The target is phenyloxazoline synthase MbtB from Actinomycetes, and the sequence used here may cover just one domain. Its binding site is a mostly helical surface with adjoining loops, where hydrophobic side chains lie among charged ones.

Target sequence: MDKSPNPTEQDLRETLAPLLGIDPAEIDPDANLVVLGLSSLEIMRLISRWRKSGVPAQFDALVAAPTLNGWIAHFAAVTGAPAVESGTGR

The binder is an antibody Fv, starting from: VH: QVQLVQSGAEVKKPGASVKVSCKGSGYTFTSNAIHWVRQAPGQRLEWIGEIRPARGLTKYNQKFKGRVTLTVDISASTAYMELSSLRSEDTAVYYCARVEILEALGIWGQGTLVTVSS VL: DVVMTQSPLSLPVTPGEPASISCRSSQSLYGFDGLNLVNWYLQKPGQSPQLLIYGASNRFSGVPDRFSGSGSGTDFTLKISRVEAEDVGVYYCMQVYEEPYTFGQGTKVEIK

Computed backbone of the complex, before any changes:
Amino acid sequence: MDKSPNPTEQDLRETLAPLLGIDPAEIDPDANLVVLGLSSLEIMRLISRWRKSGVPAQFDALVAAPTLNGWIAHFAAVTGAPAVESGTGR
Amino acid sequence: QVQLVQSGAEVKKPGASVKVSCKGSGYTFTSNAIHWVRQAPGQRLEWIGEIRPARGLTKYNQKFKGRVTLTVDISASTAYMELSSLRSEDTAVYYCARVEILEALGIWGQGTLVTVSS
Amino acid sequence: DVVMTQSPLSLPVTPGEPASISCRSSQSLYGFDGLNLVNWYLQKPGQSPQLLIYGASNRFSGVPDRFSGSGSGTDFTLKISRVEAEDVGVYYCMQVYEEPYTFGQGTKVEIK
């Protein structure tokens, strides 16, 4: 209808912030989420959730580019939607 | 070479506390979670908790909640496990281990024997 | 808590013969794409545990190919295609599906 199944940048920030223990607004869109503390098990659980909602995210792709921008690009690739990058002018 | 090196054996009386250190080398300390696992004599391995060093995020086995504290000193590349109100059943070898992927523990410290006796 | 039950608890083996260790969980450990949240360790005498298999079936780096893992859901198996003398020790399965993460009782493999 009117909404992509893809998480928006803000959706990702709200989902990841409690896992990382920081404010959603403070996640640098190019920061390495794994270095910030996100575990591979948490990524796997998120993938399970996203697949249930129609986003066939792939574990190896998310781990290879573990940033907000990298994940948004991956969601666009697997659903055929245009990528919408986190932050402008990166 | 990636290593985790733990502090030496400890002998404690019931009611005391112990703090075991775990120094990582050969890798970026903040890139991987550290788990703590213990093994009492003749018993299976038992998970105590995990700490993710970058932001000090912790998870604890509820069995130990209120008695265990996991911390890190990033500048020293060292994780610590402190266990308080020790009992004789806390006698065990305590291990730190680094998470590789899917909570799999690929690099283990050598273990620290903590003996609790009156 | 998820209970992990290993069998057998003691496994005497002859070098060169295959060995098989079973691990059964009290609930499904299935993730997705055939991944199950079970890891396998070997603790050789006097040593720290060492990782063999992660995600039920993925061999960790440096682990010989005589070790393999299989299973899904609640039933998991570690196989050693040809046991060698250095394979003696206690084998543990560990579930990482639900906190607290829990280990099986261990299976002691020894040369008969």

All structures and binding effects described here are computed predictions rather than measurements. Binder residues are marked HC (heavy chain) or LC (light chain), and unmarked residues belong to the target. Numbering runs sequentially along each chain and follows no antibody scheme.

At the start, CDR-H2 faces Leu20, Ile22, Leu36, Gly37 and Glu42. CDR-H3, CDR-L1 and CDR-L3 mainly cover the helix from Ser40 to Arg51.

The HC L57H/L102S variant is predicted to bind far more weakly than the starting design. Before the swaps, HC Leu57 in CDR-H2 rests on Leu20, while HC Leu102 in CDR-H3 lies against Met44 and forms a backbone hydrogen bond to Ser40. The variant cannot be placed reliably on the target, so its contacts are unknown. Making both hydrophobic side chains polar is a plausible cause, and the starting design stays.

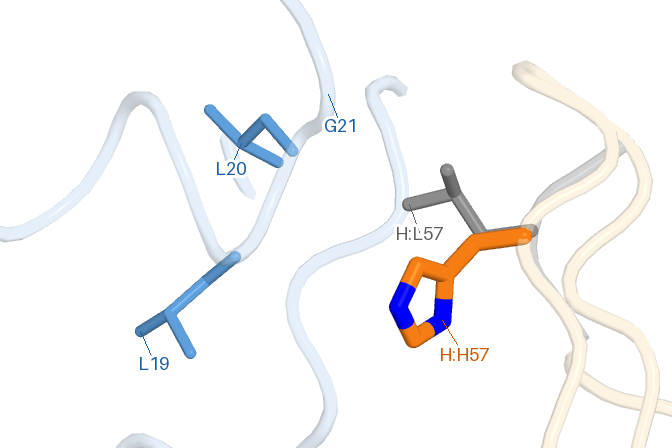
HC L57H overlaid on the earlier pose near Leu19, Leu20 and Gly21, with the old side chain gray, the new one orange and target residues blue. In every panel, a dashed line is a polar contact in that particular model; the text counts only contacts that most of the models share.

The HC R52Y/LC F32V variant looks like a far better binder in the model and becomes the best design so far. HC Tyr52 stays against Gly37 but gives up the arginine's hydrogen bond there and its salt bridge to Glu42. In CDR-L1, LC Val32 keeps the phenylalanine's contacts with Met44 and Ile47 but not Arg51. Elsewhere, HC Arg55 and HC Glu103 gain hydrogen bonds to the backbones of Leu36 and Ser40 respectively, while some CDR-H2 packing is lost. The loops may settle more comfortably, though neither swap can be credited alone.

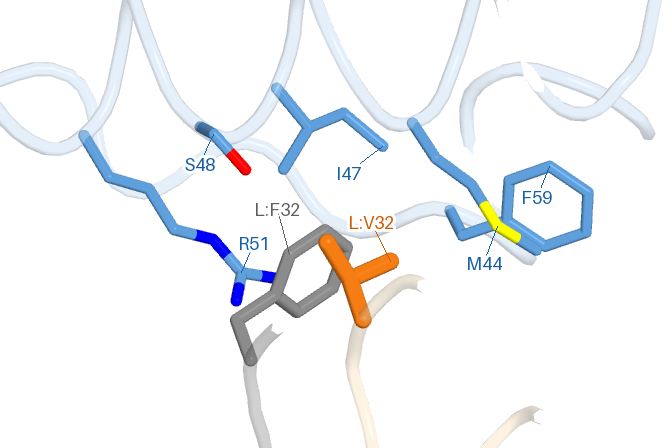
LC F32V beside Met44, Ile47, Ser48 and Arg51.

Predicted binding improves with HC Y52K/A54L/LC G31L, and all three swaps carry forward. The pose shifts, and HC Lys52 hydrogen-bonds to the backbones of Leu19 and Gly37 and pairs with Glu42, where tyrosine only leaned on Gly37. HC Leu54 reaches Leu36, whereas alanine just grazed Val35. LC Leu31 replaces a glycine that hardly met the target, covering Met44, Arg45 and Ser48 and adding a backbone hydrogen bond to Ser48. Both charge pairing and added nonpolar surface may contribute.

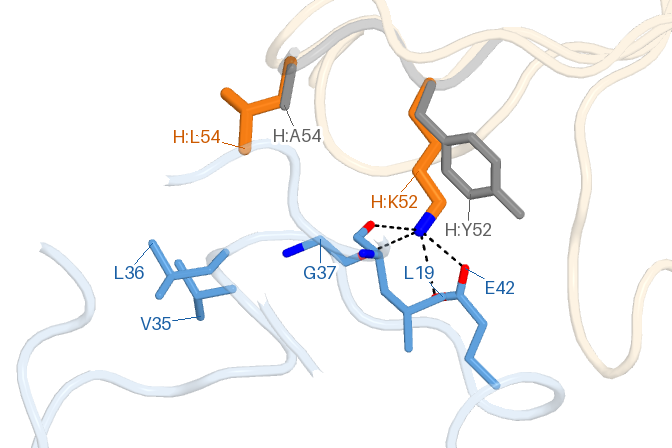
HC Y52K/A54L near Leu19, Leu36, Gly37 and Glu42, with the old binder overlaid on the new pose.

According to the model, HC R55I/I101V likely diminishes binding, and it is set aside. HC Arg55 hydrogen-bonds to the backbones of Leu20 and Leu36 and touches Ile22, while isoleucine contacts only Leu20. HC position 101 in CDR-H3 merely brushes Ser40 with either residue, which suggests, without proving, that the cost arises in CDR-H2.

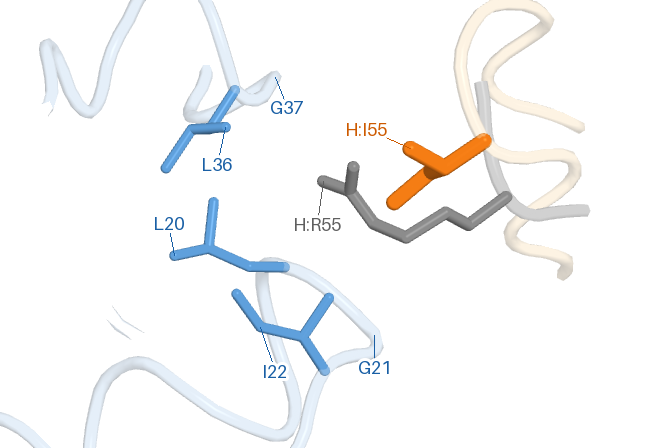
HC R55I among Leu20, Ile22 and Leu36.

For HC R55G/LC V96M, computed binding is weaker than that of the best design so far. Glycine loses the arginine's bonds and packing and makes no lasting contact of its own. In CDR-L3, LC Met96 keeps the backbone hydrogen bond to Arg45, so the missing HC side chain is the likelier cause.

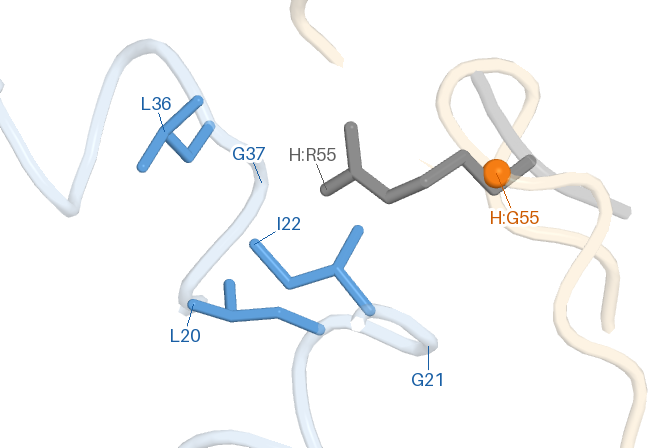
HC R55G with Leu20, Gly21, Ile22 and Leu36.

The HC L54W/R55G variant is modelled as a worse binder than the best design so far. HC Trp54 sits on Leu36 as leucine did, HC Gly55 only skims Leu20 and Gly21, and LC Leu31 loses its hydrogen bond to Ser48. Extra bulk next door apparently cannot make up for removing the arginine.

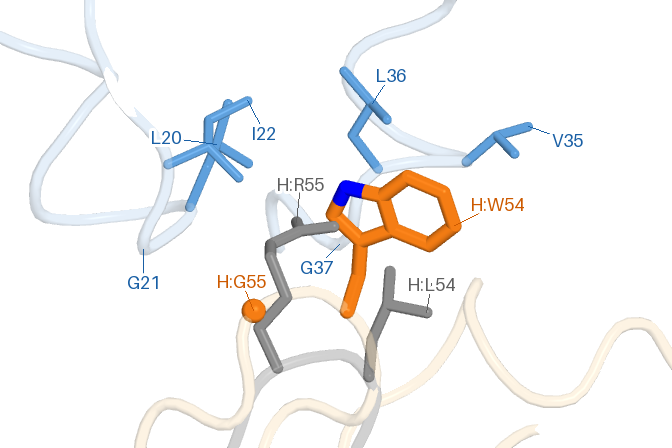
HC L54W/R55G near Leu20, Ile22, Val35 and Leu36.

Modelled binding improves after HC R55Y, which joins the best design so far. Tyrosine gives up the arginine's hydrogen bonds to the target backbone but lies against both Ile22 and Leu36. HC Leu57 also picks up Leu19, while LC Leu31 loses its bond to Ser48. A broad aromatic ring probably suits this hydrophobic patch, spanning it in a way that isoleucine and glycine do not.

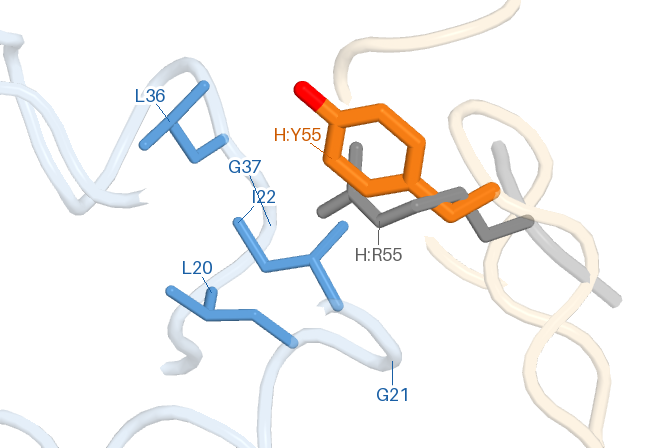
HC R55Y beside Leu20, Ile22 and Leu36.

The prediction is that HC L102N/E103Q/LC L37F greatly diminishes binding, so none of these swaps is kept. HC Asn102 loses the leucine's packing against Leu41 and its backbone bond to Ser40. HC Gln103 still meets Leu41, and LC Phe37 in CDR-L1 adds Met44 to its Leu41 contact, but LC Val96 loses its bond to Arg45. A polar amide beside Leu41 at HC position 102 is a likely contributor, although the effects cannot be separated.

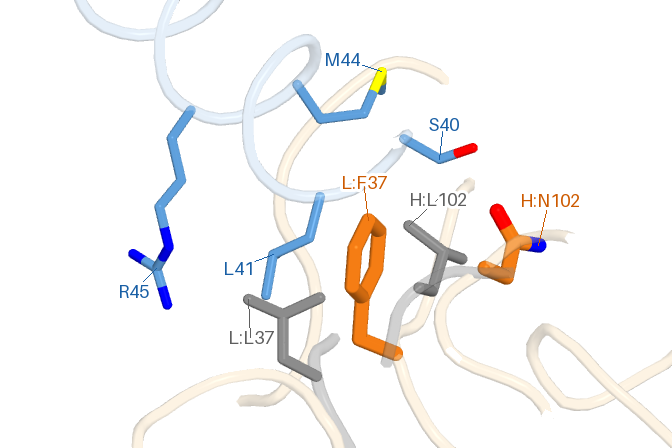
HC L102N/LC L37F around Ser40, Leu41, Met44 and Arg45.

The LC L31N variant is expected to bind more weakly than the best design so far. Leucine extends across Met44, Arg45 and Ser48, whereas asparagine touches only Met44. HC Lys59 also ends up near the like-charged Arg45. This single swap suggests that the helix face prefers a larger nonpolar side chain here.

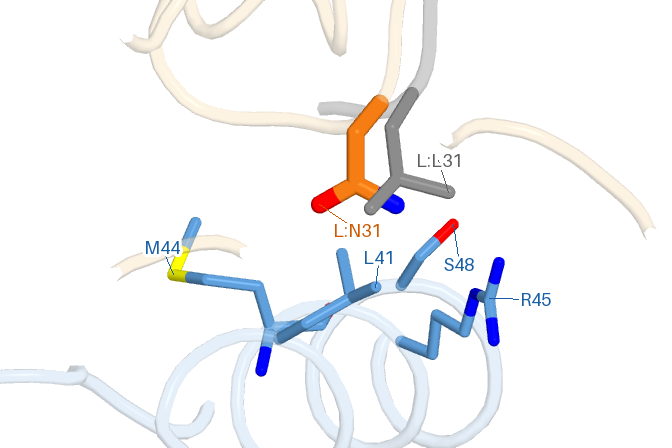
LC L31N facing Met44, Arg45 and Ser48.

In the model, HC E103K/LC L37I looks like a worse binder than the best design so far. Both positions contact Leu41 before and after, so the contacts do not explain the decline. The charge reversal or isoleucine's different branching could be responsible.

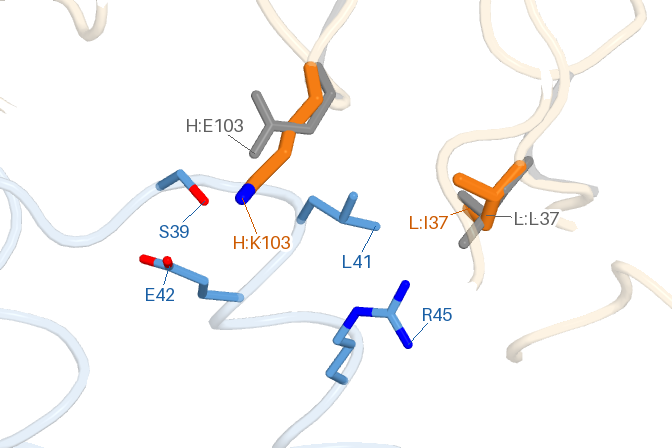
HC E103K/LC L37I near Ser39, Leu41, Glu42 and Arg45.

Computed binding deteriorates with LC V32Q/Y97E, and the pair is dropped. LC Gln32 gains a hydrogen bond to Ser48 but loses the valine's contact with Arg51. In CDR-L3, LC Glu97 keeps the backbone bond to Arg45 and adds a salt bridge with it. These new polar interactions may not repay the cost of stripping water from the groups involved.

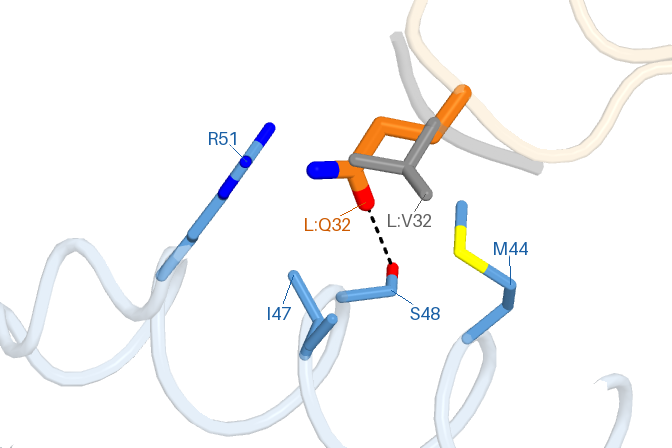
LC V32Q beside Met44, Ile47, Ser48 and Arg51.

By the model's account, HC L102G likely diminishes binding, so the leucine stays. The backbone hydrogen bond to Ser40 survives, but contact with Leu41 disappears. The leucine side chain therefore seems to matter in its own right, though glycine may also loosen CDR-H3.

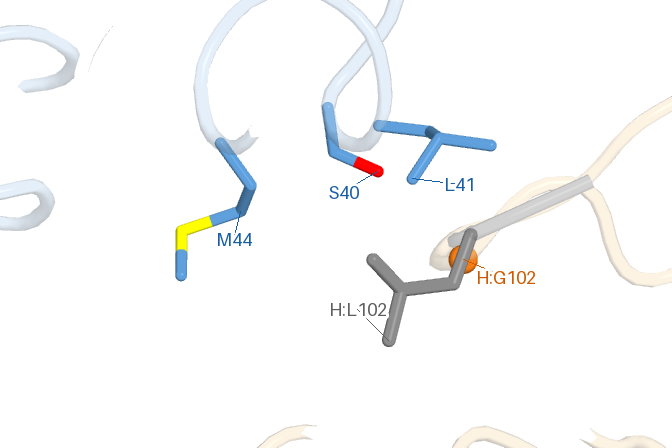
HC L102G with Ser40, Leu41 and Met44.

With HC K52N, predicted binding is far weaker than that of the best design so far. Asparagine scarcely reaches Gly37, losing the lysine's hydrogen bonds to Leu19 and Gly37 and its salt bridge to Glu42. HC Leu57 also comes away from Leu20. A short, neutral side chain seems to lack both the reach and the charge to link these groups.

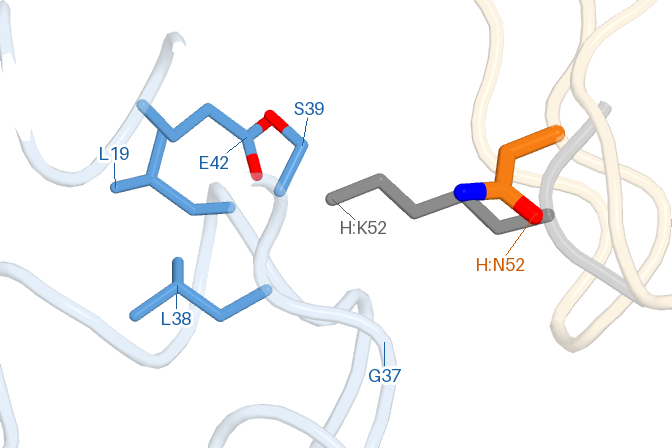
HC K52N among Leu19, Gly37 and Glu42.

The HC K52Q/L57W variant looks like a far worse binder in the prediction and is not retained. Glutamine, although longer than asparagine, also loses the lysine's bonds. HC Trp57 only grazes Pro18 and Gly21, where leucine fitted against Leu19, Leu20 and Gly21, and HC Tyr55 leaves Ile22. Losing the lysine could account for much of this, so the cost of tryptophan itself is uncertain.

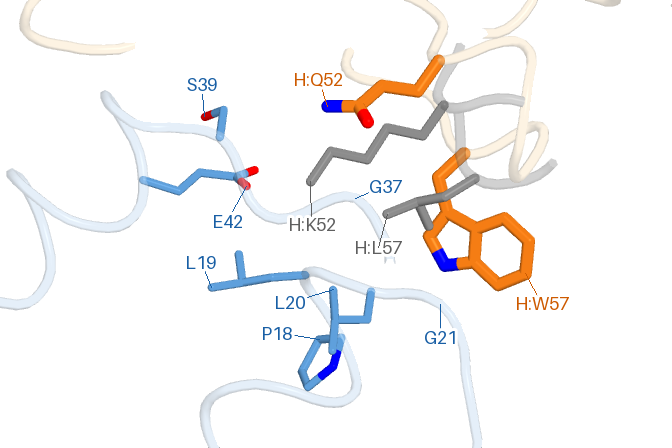
HC K52Q/L57W near Pro18, Leu19, Leu20, Gly21, Gly37 and Glu42.

Predicted binding deteriorates after HC E103V, so the glutamate remains. Both residues contact Leu41, and the contacts offer no explanation. Together with the earlier lysine and glutamine variants, this may point to a preference for glutamate's charge or shape.

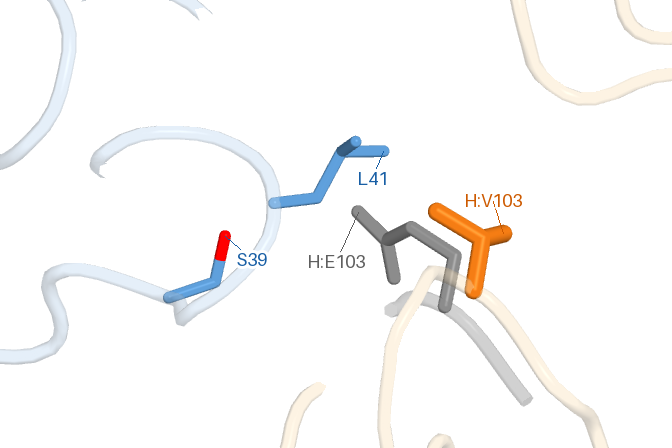
HC E103V beside Ser39 and Leu41.

The model indicates that HC K52N/L102T/LC V96L sharply diminishes binding, and the best design so far stands. Neither HC Asn52 nor HC Thr102 holds a stable contact, so the lysine's polar network and the leucine's hold on Ser40 and Leu41 are gone. HC Leu54 also loses Leu36, while LC Leu96 preserves the backbone bond to Arg45. The result is consistent with the large penalty for HC K52N alone.

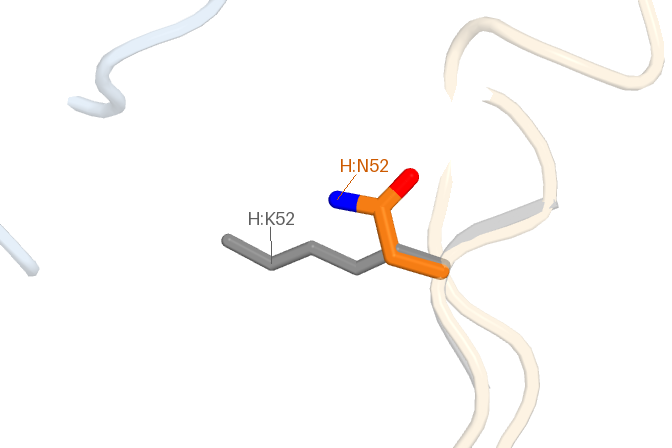
HC K52N, with the old binder overlaid on the new pose and no target residue close enough to draw.

The HC L57M/L102R/LC V32L variant has weaker computed binding than the best design so far. HC Met57 keeps Leu20 and Gly21 but loses Leu19, and HC Arg102 keeps the Ser40 bond but loses Leu41. LC Leu32 trades Arg51 for Met44 and Ile47. A new salt bridge between HC Lys59 and Glu42 apparently does not offset the lost packing.

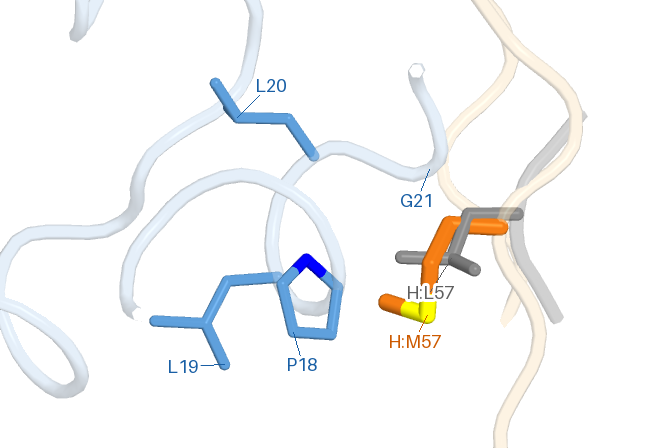
HC L57M along Pro18, Leu19, Leu20 and Gly21.

The best design overall differs from the start by HC R52K/A54L/R55Y and LC G31L/F32V. It is predicted to bind far better than the starting design, and its interface is modelled with confidence.

Final sequence: VH: QVQLVQSGAEVKKPGASVKVSCKGSGYTFTSNAIHWVRQAPGQRLEWIGEIKPLYGLTKYNQKFKGRVTLTVDISASTAYMELSSLRSEDTAVYYCARVEILEALGIWGQGTLVTVSS VL: DVVMTQSPLSLPVTPGEPASISCRSSQSLYLVDGLNLVNWYLQKPGQSPQLLIYGASNRFSGVPDRFSGSGSGTDFTLKISRVEAEDVGVYYCMQVYEEPYTFGQGTKVEIK

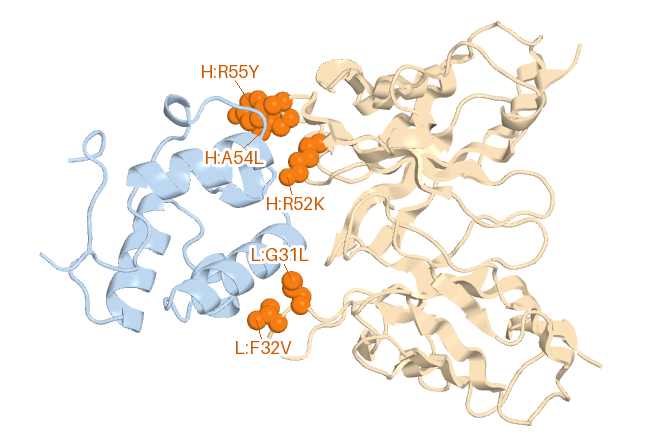
The final complex, with the target pale blue, the binder pale orange and side chains that differ from the start as orange spheres.

The predictions favor a binder that surrounds a well-placed positive charge with hydrophobic packing. That charge is HC Lys52, which reaches Glu42 and the backbones of Leu19 and Gly37. Around it, they favor an aromatic HC Tyr55 across Ile22 and Leu36 and, on evidence from combined swaps only, leucines at HC positions 54 and 57 against Leu36 and the stretch from Leu19 to Gly21.

Along the helix, the favored residues are HC Leu102 and HC Glu103 at Leu41, and LC Leu31 across Met44, Arg45 and Ser48. A compact LC Val32 fits beside them, though its effect is never isolated. LC Asp33 pairs with Arg51, LC Leu35 and LC Leu37 cover Met44 and Leu41, and CDR-L3 holds Arg45 through backbone hydrogen bonds.

The predictions argue most strongly against neutral amides at HC position 52. They also disfavor small side chains at HC position 55, glycine or polar residues at HC position 102, asparagine at LC position 31, and replacing HC Glu103. Variants that add a salt bridge while giving up existing packing are not predicted to come out ahead.